Side-chain swaps in a minibinder against a DUF1311 domain-containing protein

The starting design is a 76-residue minibinder with three helices, set against a mostly helical surface of a DUF1311 domain-containing protein from Enterobacterales. All structures and binding effects described here are computed rather than measured.

Target sequence: MNQDINNSVVMGCVDQASDAAKKDMNIVYQKIYKIIKARGIPDITSKFETARKNWIASRENWWDVQGLIIGSPMYSVCRMDMNISRVNELNDLLEQIQN

Starting design: SHAFLVFILSYLLARDRRIESRGNPTATRYSIRFLRRLLGIPPGDDDDSDDDDANARELSRLLAALARLIRRIAAQ

Folding the sequences together gives this model.
């Protein structure tokens, strides 16, 4: 057990939570993708993949803006919150499209 | 620094209290895992529990522990 807490420990925990959420995003994304693909609607899987790529790009550009202009020590917390929020959004979509 | 540590922990306390208030099950499980790691509690077999009532009680307990830690640090 880590007996002392400091800035590095806190930021390490934030980064670990962010990485765990990123892993979970990939799992939920694949579940949604399989359901959409099974429906056989042309273009819908392509649009879903494009939407994901655009979301990733938008998130990374937003992080770059924060890091370059604001220099906030809260950059890592923002990343964690965005990843967890996206997991929630994808789970909501999955629930809506499952019978 | 000491001032930043108190600030970031207080921010995280407020953040996770908002999660507690909203009651979203997924966010609650993420908060429990995050707070256990932050407070140095080893991972347990029940980290991924589906029991929403138990998870809500656990989140409340962890937030109280974080609040006590913040007060202890701020008093130093």
């Amino acid at each position: 057990m880590n007996q002392d807490i400091n800035n590095s420990v806190v930021m390490g925990c934030v980064d670990q939570a962010s990485d765990a959420a990123k892993k979970d995003m990939n799992i939920v994304y694949q579940k949604i993708y399989k359901i959409i693909k099974a429906r056989g609607i042309p273009d819908i899987t392509s649009k879903f993949e494009t939407a994901r790529k655009n979301w990733i790009a938008s998130r990374e550009n937003w992080w770059d803006v924060q890091g370059l202009i604001i220099g906030s020590p809260m950059y890592s917390v923002c990343r964690m919150d965005m990843n967890i929020s996206r997991v929630n959004e994808l789970n909501d979509l999955l629930e809506q499209i499952q019978n | 620094s000491h001032a930043f540590l108190v600030f970031i922990l207080s921010y995280l306390l407020a953040r996770d209290r908002r999660i507690e208030s909203r009651g979203n099950p997924t966010a609650t499980r993420y908060s429990i895992r995050f707070l256990r790691r932050l407070l140095g509690i080893p991972p347990g077999d029940d980290d991924d529990s589906d029991d929403d009532d138990a998870n809500a009680r656990e989140l409340s307990r962890l937030l109280a522990a974080l609040a006590r830690l913040i007060r202890r640090i701020a008093a130093q």

Helix 1 of the binder lays F4, L5, I8, L9 and Y11 across two stretches of the target, I5 to V10 and P73 to V77, and its R15 forms a salt bridge with target D81. On helix 2, binder F34, R37 and L38 gather around target C13, while Y30 and R33 engage target D24 and T26 meets target N88. Helix 3 contributes L69, which rests on target I5. Each step below changes the best design so far and is judged against it.

Step 1. Due to L38→P, the predicted interaction is undermined. Binder L38, on helix 2, lies against a nonpolar patch made of target I5, V10 and C13. With proline there, the binder cannot be placed reliably on the target. Proline has less reach than leucine and lacks the backbone NH used in helical hydrogen bonds, so it may disturb both the packing and the helix. Leucine stays.

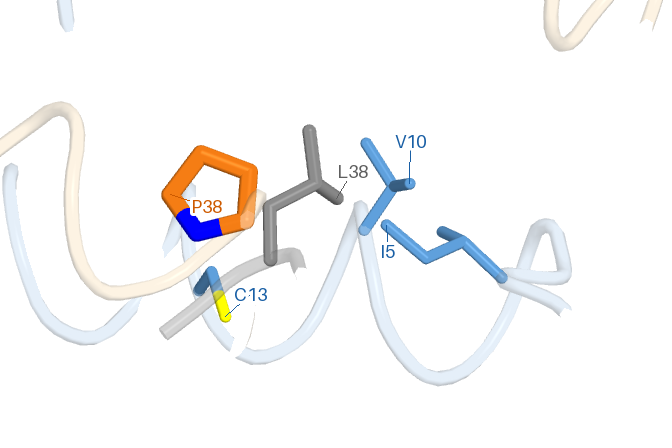
L38→P beside target I5, V10 and C13, with the old side chain in gray, the new one in orange and target residues in blue. Throughout, dashed lines are the polar contacts of just the one model drawn; the text counts only contacts that most of the models share.

Step 2. Given R37→N, predicted binding to the target rises sharply. The arginine on helix 2 leans on target C13 and hydrogen-bonds to target Q16, and asparagine does the same, so these contacts do not explain the gain. One possibility is that a short, neutral side chain makes the same bond while giving up less freedom of movement. This variant becomes the best design so far.

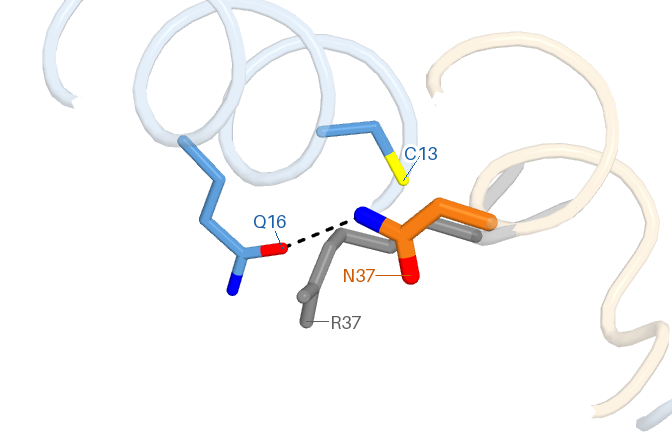
R37→N with target C13 and Q16.

Step 3. The variant carrying L5→T and R15→H is expected to associate with the target far less readily than the best design so far. Both positions are on helix 1, where L5 contacts target N6, and R15 lies along target M80 and pairs with D81. No dependable bound arrangement emerges after the swaps. Threonine is a poorer helix former than leucine, and histidine is shorter than arginine and mostly uncharged. Either could be responsible, and neither is kept.

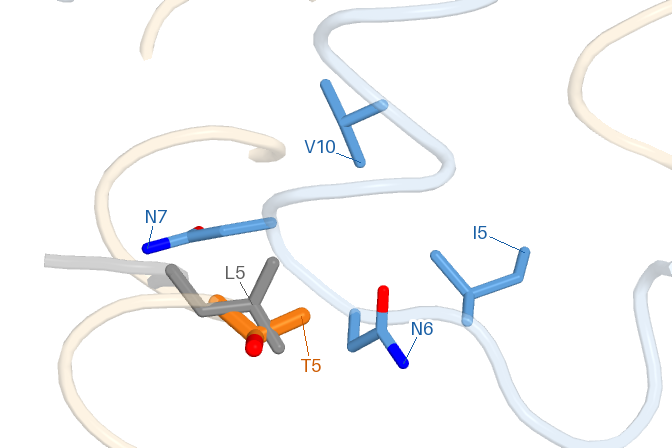
L5→T among target I5, N6, N7 and V10.

Step 4. Predicted affinity for the F7→K variant goes down. On helix 1, F7 only grazes target M74, whereas the lysine settles against it, and binder I8 gains a contact with that methionine too. Added contact evidently need not mean a better design. The cost may come from putting a charge beside a nonpolar side chain, or from losing the ring's packing within the binder. F7 is retained.

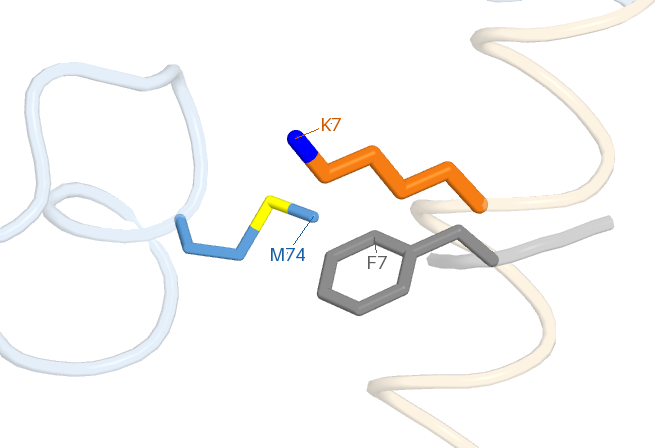
F7→K next to target M74.

Step 5. For the variant with F4→I and L38→F, modelled binding deteriorates greatly. Beforehand, F4 on helix 1 covers target N7 and P73, and L38 on helix 2 fits against target I5, V10 and C13. Afterwards the binder's position is uncertain. Isoleucine gives up a flat aromatic face, while phenylalanine may crowd the space that leucine fills, but the two effects cannot be separated. Both swaps are dropped.

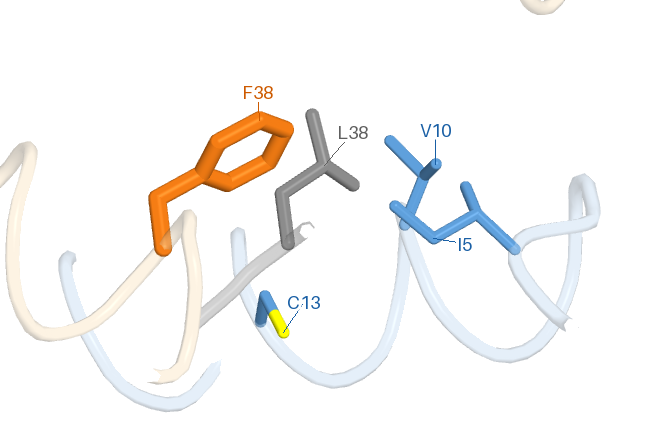
L38→F with target I5, V10 and C13.

Step 6. With R15→Y, the design ranks far below the best design so far in predicted binding. This helix 1 arginine offers its aliphatic stem to target M80 and its positive tip to target D81. Tyrosine cannot form that salt bridge, and the variant has no trustworthy docked structure. Loss of the charge pair is a reasonable inference, and it also fits the histidine variant of step 3. Arginine stays.

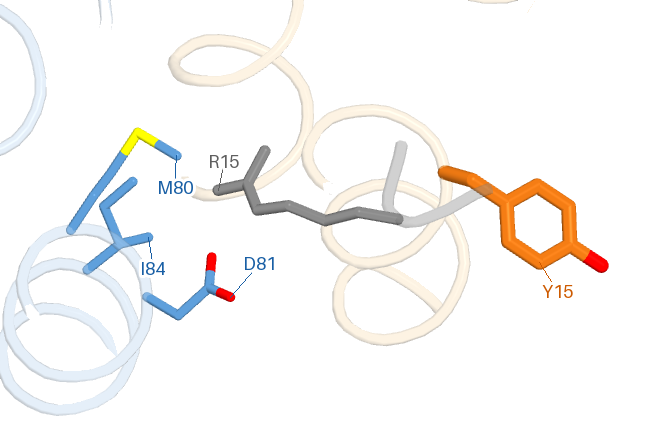
R15→Y, with the variant laid onto the earlier design's pose, near target M80, D81 and I84.

Step 7. Due to Y30→F and N37→F together, the computed interaction is severely undermined. On helix 2, Y30 nestles among target A21, I84 and V87 and hydrogen-bonds to D24, while N37 touches target C13 and bonds to Q16. How the variant would sit is unresolved. Each phenylalanine removes a side-chain hydrogen-bonding group, which plausibly matters, though the blame cannot be assigned to one position. Neither is carried forward.

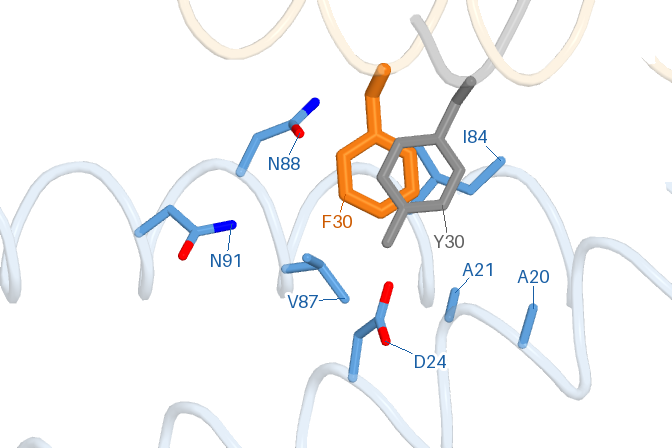
Y30→F amid target residues including A21, D24, I84 and V87.

Step 8. Given S31→A and L69→A, predicted binding stays about level. Position 31, on helix 2, has no lasting contact with the target as either residue. On helix 3, shortening L69 leaves only a faint touch on target I5. Elsewhere, binder L5 picks up target N7 as binder F4 lets it go, binder L9 gains target V10, and binder L38 loses target I5. The packing seems to redistribute at little net cost. The pair is not adopted.

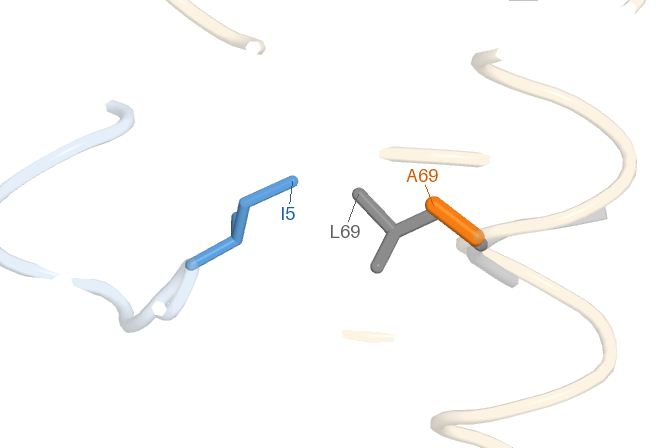
L69→A beside target I5.

Step 9. The L69→I variant is expected to associate about as readily as the best design so far. Isoleucine rests on target I5 just as leucine does. Binder L9 adds a contact with target V10, and binder N37 and L38 gain backbone hydrogen bonds to target Q3, without any clear benefit. Taken with step 8, this suggests that the helix 3 position is undemanding about the shape of its nonpolar side chain. The swap is not taken up.

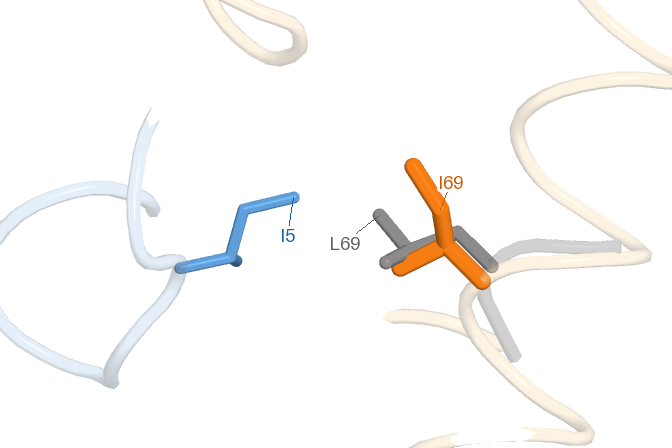
L69→I beside target I5.

Step 10. Predicted affinity for the L9→V variant goes down steeply. Binder L9 reaches from helix 1 to target I5, and with valine the model finds no convincing way to seat the binder. Valine is still hydrophobic, but it is shorter and branches next to the backbone, which helices accommodate less well. Reach, helix stability or both may suffer, so even a conservative-looking swap can be costly. L9 remains.

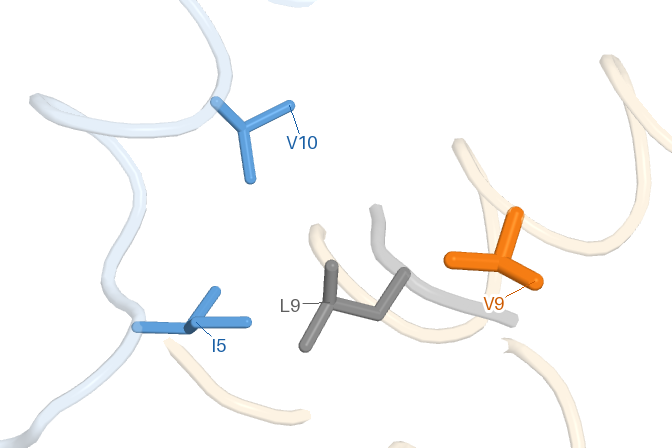
L9→V with target I5 and V10.

Step 11. For the F4→Y variant, modelled binding persists essentially unchanged. At this helix 1 position, either ring lies against target N7 and P73. The shared aromatic face probably does the work, and the added hydroxyl shows no new hydrogen bond to the target. The design keeps F4.

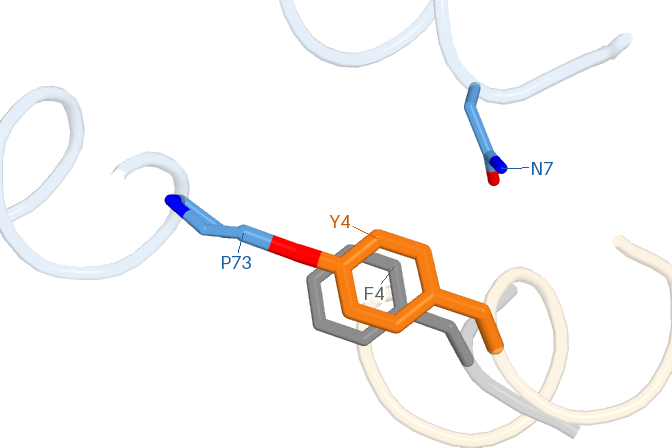
F4→Y against target N7 and P73.

Step 12. With F34→G, the design falls far below the best design so far in predicted binding. F34 projects from helix 2 onto target C13, V14 and M80, spanning two helical stretches of the target. The glycine variant yields no reliable complex. Removing the side chain presumably leaves a hole in the hydrophobic middle of the interface, and glycine's flexibility may loosen the helix as well. F34 is kept.

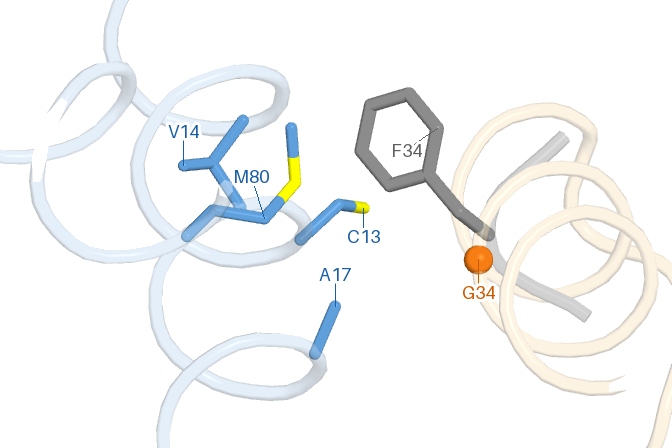
F34→G among target C13, V14, A17 and M80.

Step 13. Due to T26→I, the predicted interaction is reinforced. In the best design so far, this helix 2 threonine only skims target N88 and N91, whereas isoleucine makes full contact with both. Asparagine is polar, but its methylene and flat amide still offer a surface to lean on, and the larger side chain probably closes a gap there. I26 is carried forward alongside N37.

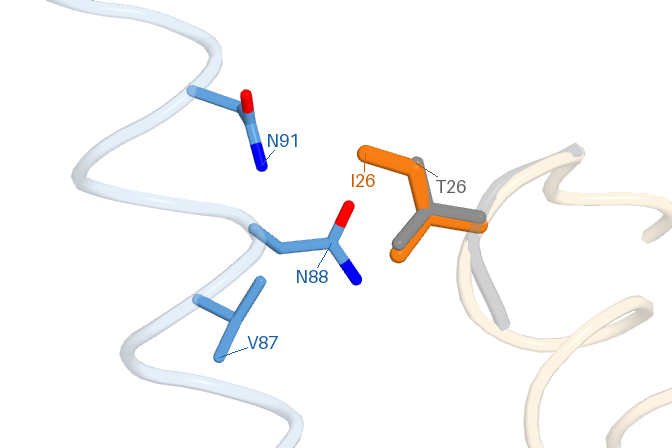
T26→I with target V87, N88 and N91.

Step 14. Given Y30→L, computed binding drops heavily. The helix 2 tyrosine does two jobs, setting its ring against target A21, I84 and V87 and offering its hydroxyl to target D24. Leucine has neither ring nor hydroxyl, and the variant's placement is too uncertain to read contacts from. The phenylalanine of step 7 also lacks the hydroxyl, which fits a role for the hydrogen bond, although a second swap clouds that comparison. Y30 stays.

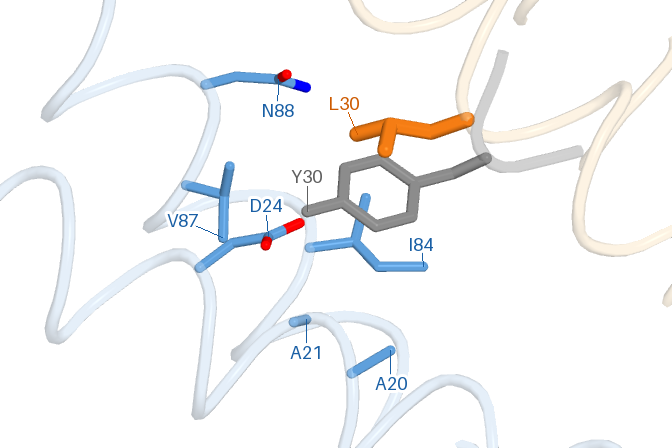
Y30→L amid target residues including A21, D24, I84 and V87.

Step 15. The variant carrying A27→K and L69→A is expected to associate more readily than the best design so far. On helix 2, A27 makes no persistent target contact, while lysine lightly brushes target I84, S85 and N88. On helix 3, alanine trades leucine's packing against target I5 for glancing contact with target M1 and I5. Binder L5 also gains target N7, binder N37 and L38 form backbone hydrogen bonds to target Q3, and binder R15 leaves target M80. L69→A brings no gain in step 8, but neither swap is tested alone, so the credit belongs to the pair. Both are kept.

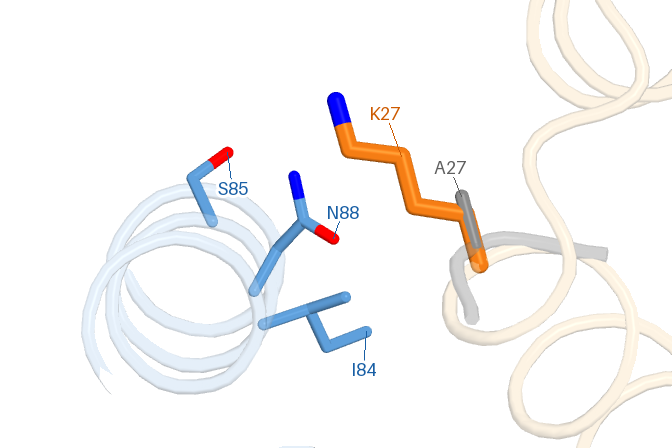
A27→K near target I84, S85 and N88.

Step 16. Predicted affinity for the H2→N variant stays about the same. At this position near the start of helix 1, neither side chain holds a contact with the target. Binder G40 gains a backbone hydrogen bond to the target's N2, and binder L5 slips off target N7. The swapped residue seems to lie outside the interface, and histidine is left in place.

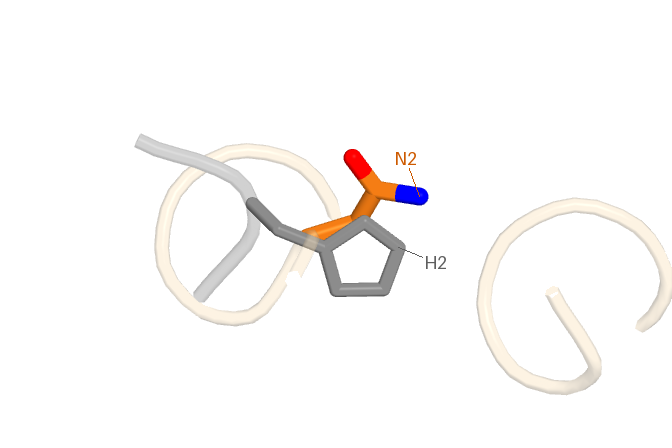
H2→N on the binder, with no target residue close enough to be drawn.

Step 17. For the R72→G variant, modelled binding is much as before. The helix 3 arginine only just reaches target M1, and glycine makes no regular contact. So marginal an encounter with the end of the target chain probably contributes little. The swap is not carried forward.

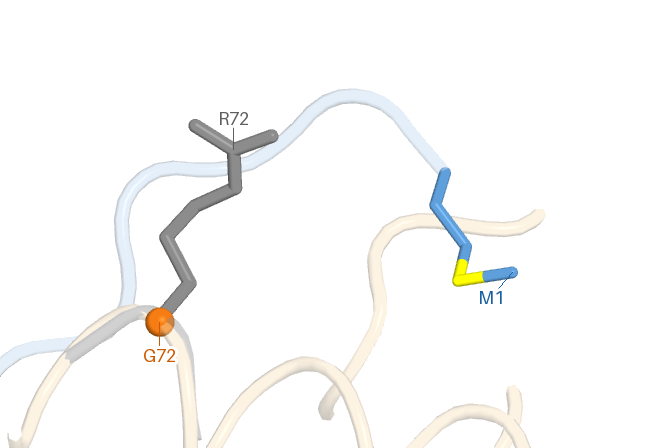
R72→G near target M1.

The best design overall is the one from step 15. It carries T26→I, A27→K, R37→N and L69→A, ranks far above the start in predicted binding, and has a confidently modelled interface.

Final design: SHAFLVFILSYLLARDRRIESRGNPIKTRYSIRFLRNLLGIPPGDDDDSDDDDANARELSRLLAALARAIRRIAAQ

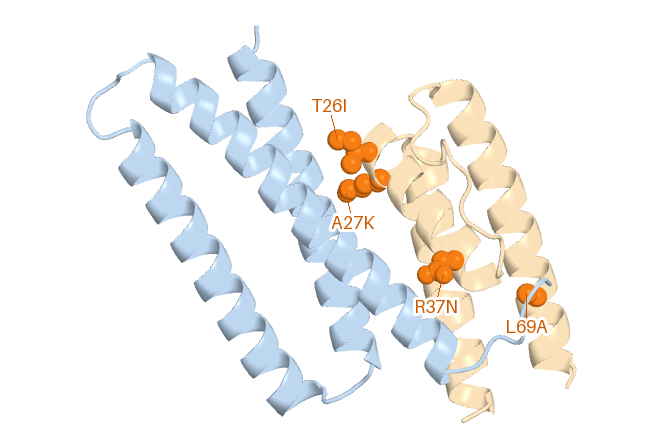
The whole final complex, with the target in pale blue, the binder in pale orange and the side chains that differ from the start as orange spheres.

Against this target, the predictions favor a hydrophobic center carried by helices 1 and 2. That means a large nonpolar side chain such as F34 over target C13, V14 and M80, and leucines at binder positions 9 and 38 against target I5 and V10. At binder position 4, either phenylalanine or tyrosine suits target P73.

Around that center, they favor matched polar partners: binder R15 for target D81, Y30 for target D24, and asparagine over arginine at position 37 for target Q16. Isoleucine is preferred to threonine at binder position 26, near target N91, and K27 is favored in combination with A69. Binder positions 2, 31, 69 and 72 appear tolerant of the swaps tried.

The changes to avoid, by these predictions, are proline at binder position 38, glycine at 34, valine at 9, lysine at 7, and replacements that remove the positive charge at 15 or the hydroxyl-bearing ring at 30.